# Antibody substitutions against a peptidase C39 domain

The target, a peptidase C39 domain-containing protein from an Acidobacteriota bacterium: MPKPPYFSQTYEFSCVPTCLKMVLAALDVEKSEAELRSLCDCDETGTSPSKAIKAAVECGLDAYQADIMFEELNDLVLQDTNPIVFIRVSEDTNYSHAIVVYKISKGKVFALDPEIGERELSMSSFVEIWSRGLIIIVEKKPH

The starting antibody Fv: VH: EVQLVESGGGLVQPGGSLRLSCAASGFTNGRYTMSWVRQAPGKGPEWVANIFNTNSPPHYVDSVKGRFTISRDNAKNSLYLQMNSLRAEDTAVYYCARREIRNDYFNYWGQGTLVTVSS VL: DIQMTQSPSSLSASVGDRVTVTCRASEFDFGIANWYQQKPGKAPKVLIYATDTLESGVPSRFSGSGSGTDFTLTISSLQPEDFATYYCQQNYGGIWTFGQGTKLEIK

In silico complex, binder last:
């Protein structure tokens, strides 16, 4: 699967709509961040996974969430998906930040972070900050 | 059609062993995360173990870790649970189940096999 | 650890009644709840996944709702085949947790 195009988030709270923009673009669905903020009902508290899923469905796609183990994430990435994952920003907060994982290879996780750009993480560093194993998958609907 | 059929349950004394089997049909079990889920009399279900569709080590609930081993035999399209050092609290109906990773639920269950651990 | 607490533990109702079962998760979470029906001597059967989506073949009298930590299963008009035990379920961090069940009995 080709790497999704990168987009930077406009607001500190718009990481989820921006991750959706990147994932949708990889599925040949073009939406602006502003459109996606509206579909997600995004506000200064951010966007919940359920609202992100509803936004993707309104864009004509299929979407779901799951709490998974790293091994299952690796399998999904190998199946040409671009999972949106939620990571902890600091150790003393429940704040979740959304990034797009597009490749896992040789013990490294490759991601598009709408706040800071492209990033590489060791597997151990990633698992430590991937707080509960939460993902969102967006995919084309079956025929 | 997807079917899961458990066998191997029975009465066993504390400290004993049993091996449960689950025959899968209508799908290749090695392509899915498969689970054992148990249900003690009068209680809700309790997840016991997963075996992944990759080479990752299986995962167990803490109360059975070190005593139970989940495995599969792809040639027989079958799932197994080796249960050692059985205790009274392991008394339950044991189901094999297929995980639906989409939204984290078990969409196919066998009919279960009863394990009774009693002196 | 997450715990799922159902209310009520048991419920008596008549054919044609509307019933509601609730489930509360012990931790704040962006979670979903899945709902299962179990009849005596049978394995659980999924009715609703993703909080509000009916599994294929499940009658439309079943519905689900909820957000945050509070989830609801509703049966709009009970049928004789609906007398069973109902379980909610969540996965949190790779641990599948079921509620203790709600037994729905004929009045």
């Amino acid at each position: 699967m080709p790497k999704p195009p990168y987009f930077s988030q406009t607001y500190e709270f718009s990481c989820v709509p921006t991750c959706l923009k990147m994932v949708l673009a990889a599925l040949d669905v073009e939406k602006s961040e502003a459109e996606l903020r509206s579909l997600c009902d995004c506000d200064e508290t951010g966007t919940s996974p359920s609202k992100a899923i509803k936004a993707a469905v309104e864009c004509g796609l299929d979407a779901y969430q799951a709490d998974i183990m790293f091994e299952e994430l690796n399998d999904l990435v190998l199946q040409d998906t671009n999972p949106i994952v939620f990571i902890r920003v600091s150790e003393d907060t429940n704040y979740s930040h959304a990034i797009v994982v597009y490749k896992i290879s040789k013990g490294k996780v490759f991601a598009l972070d709408p706040e800071i750009g492209e990033r590489e993480l060791s597997m151990s560093s990633f698992v430590e900050i991937w707080s509960r194993g939460l993902i969102i998958i967006v995919e084309k609907k079956p025929h | 059609e997807v079917q899961l059929v458990e066998s191997g349950g029975g009465l066993v004394q504390p400290g004993g062993s049993l091996r449960l089997s689950c025959a899968a049909s209508g799908f290749t079990n090695g392509r899915y995360t498969m689970s054992w889920v148990r249900q003690a009399p009068g209680k809700g279900p309790e997840w016991v173990a997963n075996i992944f569709n990759t080479n990752s080590p299986p995962h167990y609930v803490d109360s059975v870790k070190g005593r139970f081993t989940i495995s599969r035999d792809n040639a027989k399209n079958s799932l197994y649970l080796q249960m050692n050092s059985l205790r009274a609290e392991d008394t339950a109906v044991y189901y094999c189940a297929r995980r639906e990773i989409r939204n984290d639920y078990f969409n196919y269950w066998g009919q279960g096999t009863l394990v009774t651990v009693s002196s | 650890d997450i715990q799922m607490t159902q209310s009520p533990s048991s419920l008596s109702a008549s054919v044609g009644d509307r019933v509601t079962v609730t489930c509360r998760a012990s931790e704040f979470d962006f979670g979903i709840a899945n709902w299962y029906q179990q009849k005596p001597g049978k394995a659980p059967k999924v009715l609703i996944y993703a909080t509000d989506t009916l599994e294929s073949g499940v009658p439309s009298r079943f519905s689900g709702s909820g957000s945050g930590t509070d989830f609801t299963l509703t049966i709009s008009s009970l049928q004789p085949e609906d007398f069973a035990t109902y379980y909610c379920q969540q996965n949190y961090g790779g641990i599948w947790t079921f509620g203790q069940g709600t037994k729905l009995e004929i009045k």

HC and LC mark the binder's heavy and light chains, each numbered sequentially rather than by an antibody scheme. Unprefixed residues are the target's.

The site spans a strand at Y64 to D67, an acidic helix carrying E71 and E72, and loops bearing S48 and R132. HC mainly meets the strand and helix, while LC meets the strand and loops. All structures here are models, and every verdict on binding is a prediction drawn from them, not a measurement.

## HC S56V and D104I

What happens with HC S56V and D104I? The variant underperforms badly in silico and has no reliable pose. In the baseline, HC S56 touches E71, while HC D104 rests on A66 and hydrogen-bonds to the D67 backbone. Isoleucine removes a negative charge near D67 but cannot make that bond. Either substitution could be responsible.

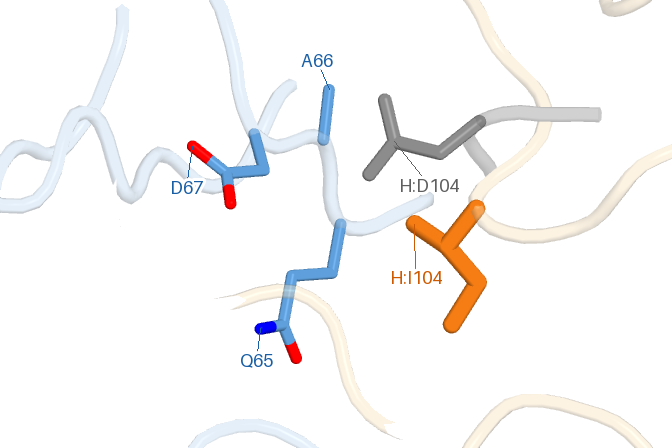
HC D104I beside Q65, A66 and D67, with the old side chain gray, the new one orange and target residues blue. Here and below, any dashes link polar atoms that lie close in one sampled model; some don't hold up in repeat predictions, and the text doesn't count them.

## HC F52L and R99N, LC N91Y

How do HC F52L, HC R99N and LC N91Y fare together? They bring a large predicted loss, with placement uncertain. Baseline HC F52 covers M69 and E72, HC R99 salt-bridges E72, and both HC R99 and LC N91 hydrogen-bond to the D67 backbone. Losing the ring, the charge or the amide could each matter.

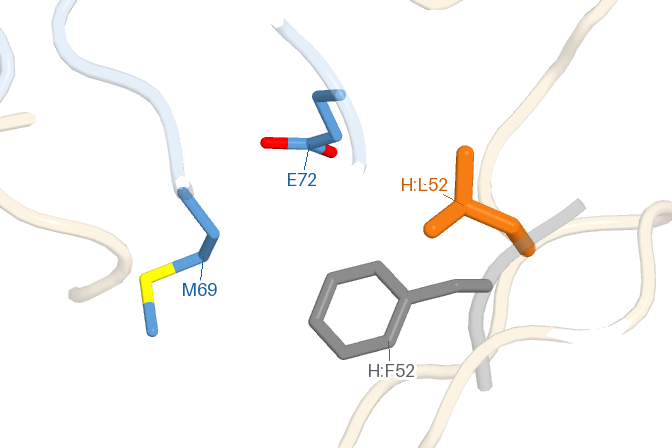
HC F52L near M69 and E72, overlaid on the baseline pose.

## HC I101V

What does HC I101V do alone? It underperforms by a wide margin in silico. The isoleucine, in CDR-H3, lies against E72, and the variant finds no dependable pose. Valine is just one carbon smaller, which suggests that reach matters here.

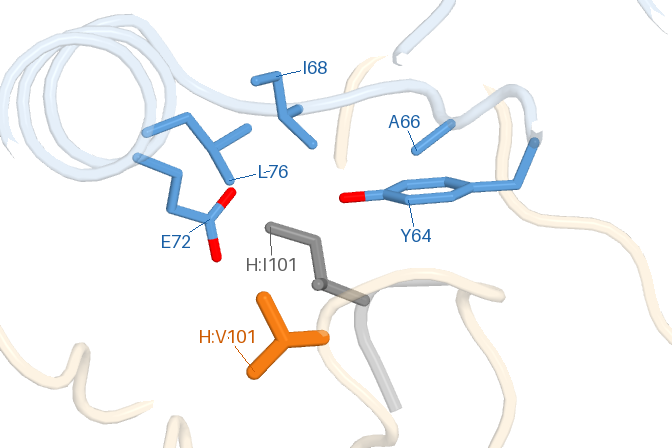
HC I101V near Y64, I68, E72 and L76, overlaid on the baseline pose.

## HC R102V and N103G, LC N91S and Y92Q

What follows from HC R102V and N103G with LC N91S and Y92Q? The predicted loss is large, and docking is unresolved. Originally HC R102 lies on Y64 and salt-bridges D62 and E139, HC N103 pairs backbones with Q65, LC N91 bonds to D67, and LC Y92 touches R132. Valine cannot form salt bridges and glycine may loosen the loop, but neither effect is isolated.

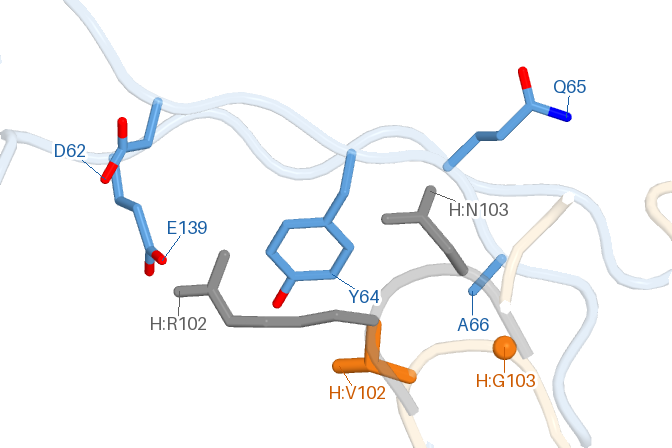
HC R102V and N103G beside D62, Y64, Q65 and E139.

## HC S56G and D104G, LC F30S and G94Y

How does the binder take HC S56G and D104G with LC F30S and G94Y? It underperforms in silico, without a trustworthy pose. The glycines remove side chains that meet E71, A66 and D67. Serine replaces the LC ring lying on S48 and P49, and tyrosine adds bulk where LC G94 grazes M69. Lost packing and crowding are both plausible.

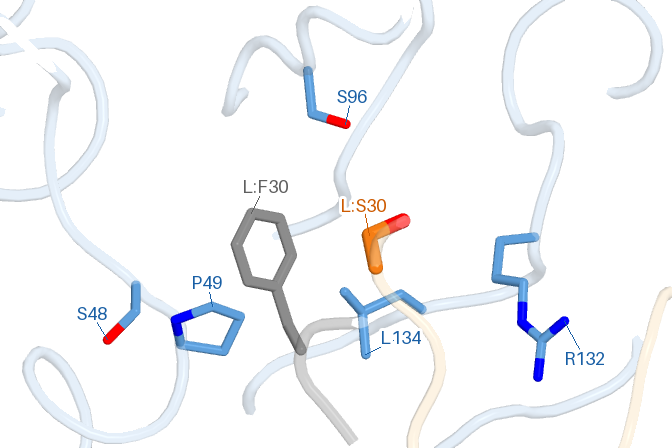
LC F30S near S48, P49 and L134.

## HC I101Y and D104W, LC F30L

What comes of HC I101Y and D104W with LC F30L? A large predicted loss follows, and no pose is convincing. Bulky aromatics replace the CDR-H3 residues that meet E72, A66 and D67, and may not fit. The light chain also loses its ring against S48 and P49.

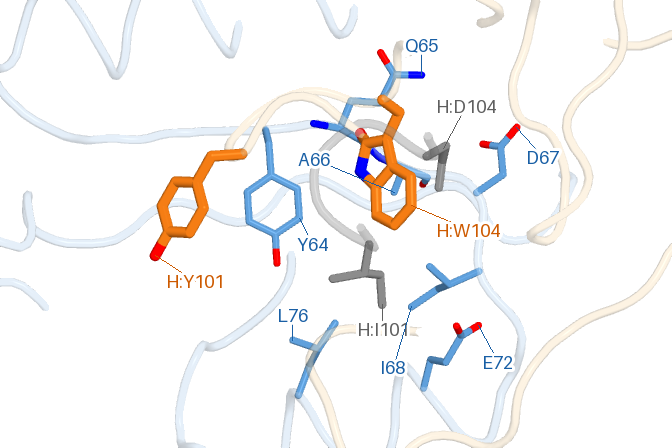
HC D104W and I101Y near A66, D67 and E72.

## HC T54V, R99G and R102K, LC Y92L

Where do HC T54V, R99G and R102K with LC Y92L leave the design? It underperforms heavily in silico and cannot be placed reliably. Baseline HC T54 only brushes E71 and D75, and LC Y92 rests on R132. Glycine removes the side chain that salt-bridges E72, a likely cost, so the variant says little about whether lysine can serve D62 and E139.

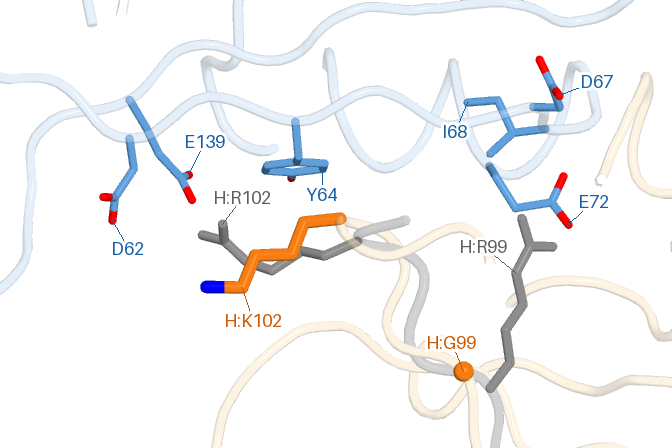
HC R102K and R99G near D62, Y64, E72 and E139.

## LC F30L

What about LC F30L by itself? The predicted loss is large. The CDR-L1 phenylalanine packs against S48 and P49 while its backbone bonds to Q65, and leucine yields no clear pose. Both are hydrophobic, so the ring's size and flat shape probably count.

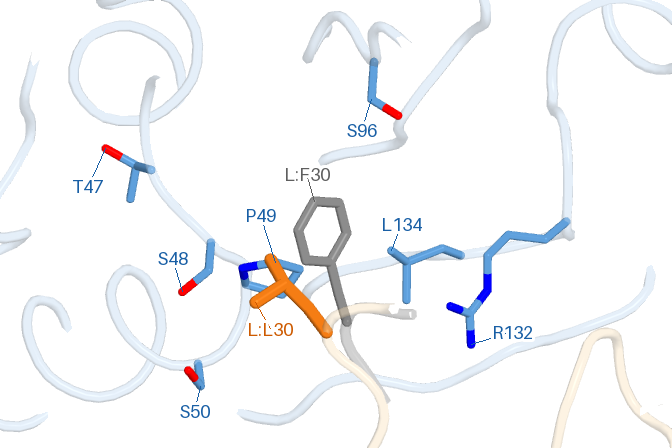
LC F30L near S48, P49 and L134, overlaid on the baseline pose.

## LC I32N

How does LC I32N compare? It underperforms in silico. The isoleucine touches Q65, and the variant's placement is uncertain. Asparagine is polar and lacks isoleucine's branch next to the backbone, but this contact alone does not reveal which difference matters.

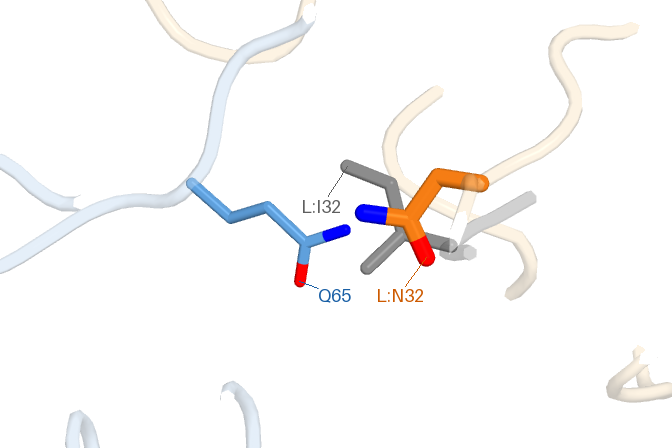
LC I32N beside Q65.

## HC R102F

What is the effect of HC R102F? It gives a large predicted loss and no credible pose. Phenylalanine could in principle pack on Y64 as arginine does, but cannot salt-bridge D62 or E139. This acidic patch appears to need the positive charge.

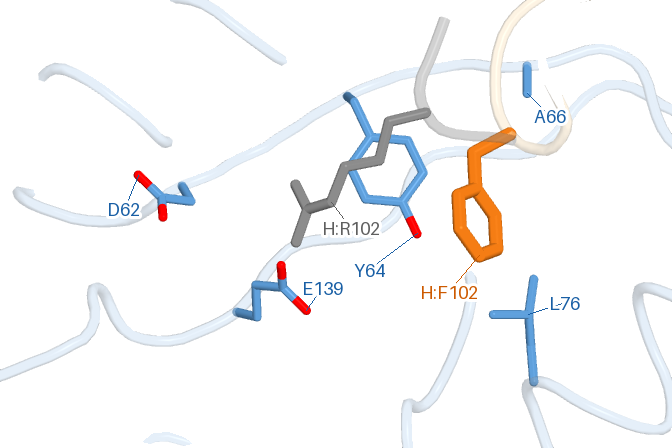
HC R102F near D62, Y64 and E139.

## HC T33A, LC I32V

How do HC T33A and LC I32V perform? The pair underperforms sharply in silico, leaving the pose in doubt. Alanine lacks the hydroxyl with which HC T33 bonds to E72, and valine shortens the side chain against Q65. Their effects cannot be separated.

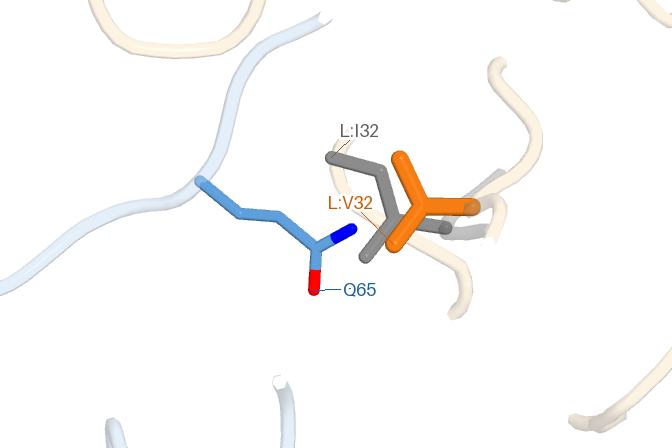
LC I32V beside Q65.

## HC F52N, I101M and R102F, LC G31Q

What results from HC F52N, I101M and R102F with LC G31Q? The predicted loss is large, with no settled pose. Two residues lying on E72 change, and LC G31, which has no steady contact, acquires a side chain. HC R102F, already costly alone, may be explanation enough.

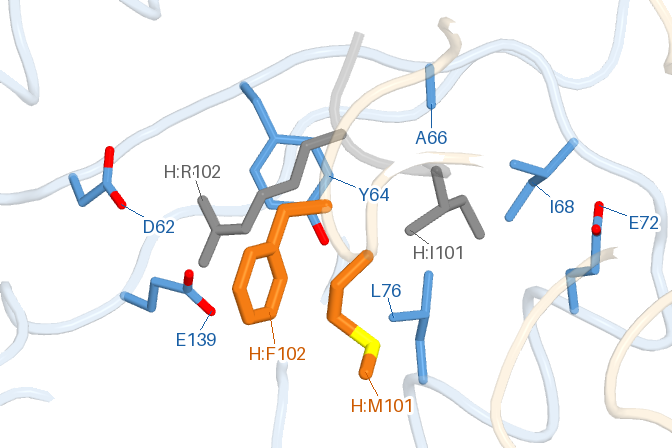
HC R102F and I101M near Y64, E72 and E139, overlaid on the baseline pose.

## HC T54P, LC Y92A

What do HC T54P and LC Y92A deliver? The variant outperforms in silico and becomes the baseline. Proline gives up faint contacts with E71 and D75, while alanine still touches R132. HC R31 now salt-bridges D75 and packs on Q79, although HC F52 leaves M69 and LC I32 loosens from Q65. A small shift toward the acidic helix may explain the gain, but neither substitution can claim it alone.

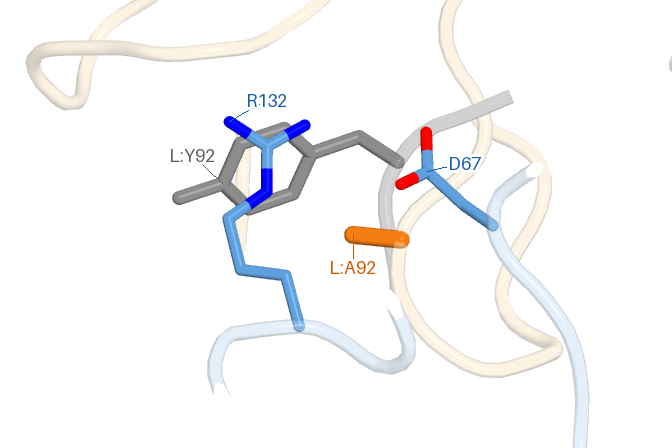
LC Y92A near D67 and R132.

## HC N53D, LC I32T and G93N

What changes with HC N53D, LC I32T and LC G93N? They bring a predicted gain, and all are carried forward. LC N93 keeps glycine's backbone bond with R132, adds packing there, and hydrogen-bonds to the G133 backbone. That is the likeliest cause, though it is not isolated. HC D53 makes no steady contact, and LC T32, branched like isoleucine, still just grazes Q65.

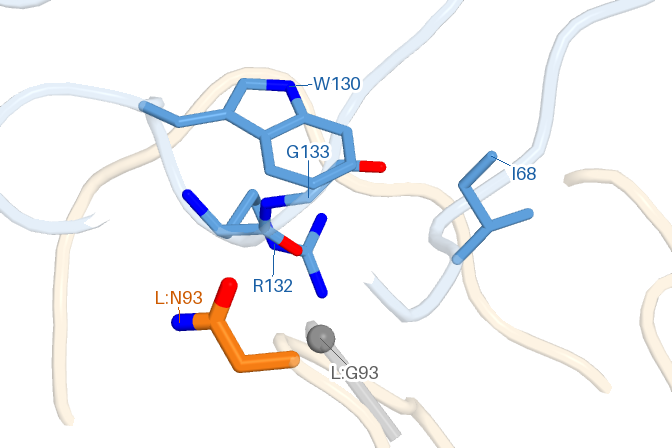
LC G93N beside W130, R132 and G133.

## HC G30S, P58G and Y105A, LC D29T

How do HC G30S, P58G and Y105A with LC D29T turn out? This variant outperforms in silico and takes over as the baseline. The contacts do not explain why. None of these HC positions steadily touches the target, and threonine loses the salt bridge from LC D29 to R132. Contacts from HC R31 to Q79 (a hydrogen bond), HC I101 to L76 and LC N91 to R132 also disappear.

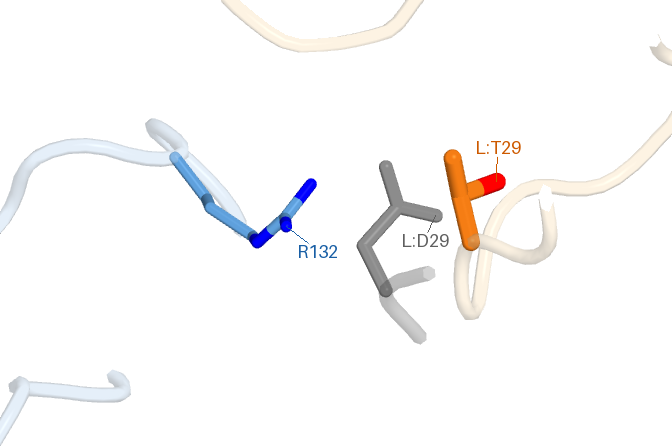
LC D29T beside R132.

## HC F52R

What does HC F52R do? It produces a predicted loss, so phenylalanine stays. The ring now lies across E71, E72 and D75. Arginine still packs on both glutamates and salt-bridges D75, but HC T33 loses touch with M69. A broad, rigid ring seems worth more here than an added charge pair.

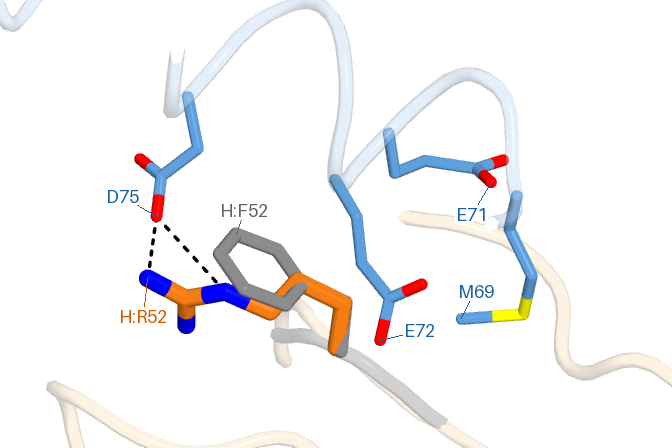
HC F52R near M69, E71, E72 and D75.

## LC W96A

And how does LC W96A fare? It outperforms in silico and is kept. Neither side chain steadily contacts the target, so removing bulk may let neighboring loops settle differently. LC E27 gains a salt bridge to R132, and the backbones of LC F30 and G94 bond to Y95 and D67, respectively. Meanwhile HC S56 leaves E71, and HC R99 loses its bond to D67.

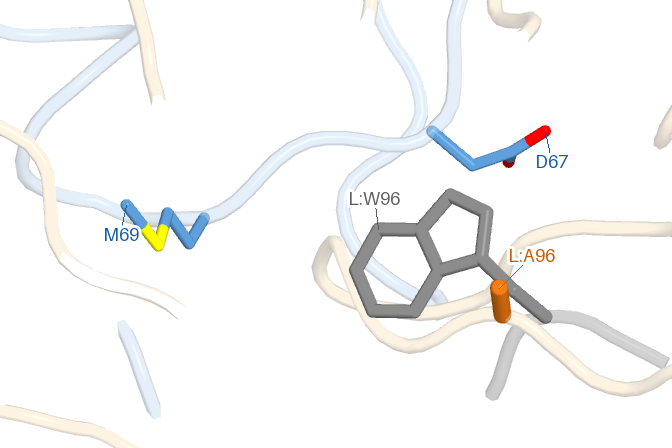
LC W96A near D67 and M69.

## What this target wants

The best design carries HC G30S, N53D, T54P, P58G and Y105A with LC D29T, I32T, Y92A, G93N and W96A. It shows a large predicted gain over the start, with a confidently modeled interface.

Its sequence: VH: EVQLVESGGGLVQPGGSLRLSCAASGFTNSRYTMSWVRQAPGKGPEWVANIFDPNSPGHYVDSVKGRFTISRDNAKNSLYLQMNSLRAEDTAVYYCARREIRNDAFNYWGQGTLVTVSS VL: DIQMTQSPSSLSASVGDRVTVTCRASEFTFGTANWYQQKPGKAPKVLIYATDTLESGVPSRFSGSGSGTDFTLTISSLQPEDFATYYCQQNANGIATFGQGTKLEIK

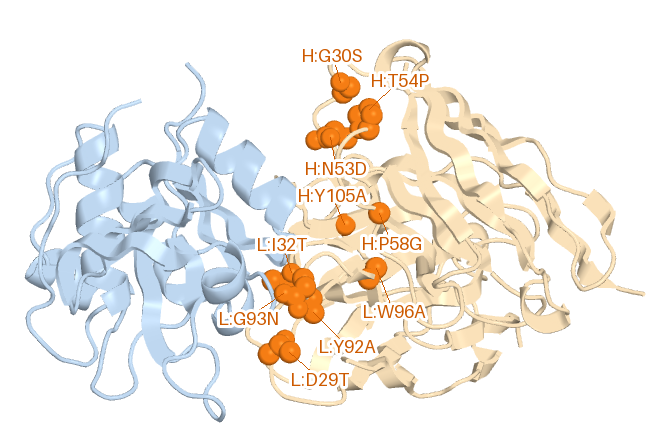
The final complex, with the target pale blue, the binder pale orange and side chains that differ from the start as orange spheres.

The predictions favor arginines facing the target's acids: HC R31 at D75, HC R99 at E72 and HC R102 at E139, though only the last is tested alone. They also favor close packing, with HC F52 across the acidic helix, HC I101 on E72, and LC F30 among S48, P49, F86, Y95 and L134.

Polar contacts complete the modeled interface. HC T33 bonds to E72, HC H59 to E71, and HC D104 and LC G94 to the D67 backbone, while LC E27 and N93 hold the R132 loop. Small side chains suit LC 96 and are tolerated at LC 92.

The predictions argue against shortening HC I101, replacing either phenylalanine, removing the charge at HC 102 or putting asparagine at LC 32. Changes around these anchors fare better than changes to them, and an extra salt bridge does not by itself mean stronger predicted binding.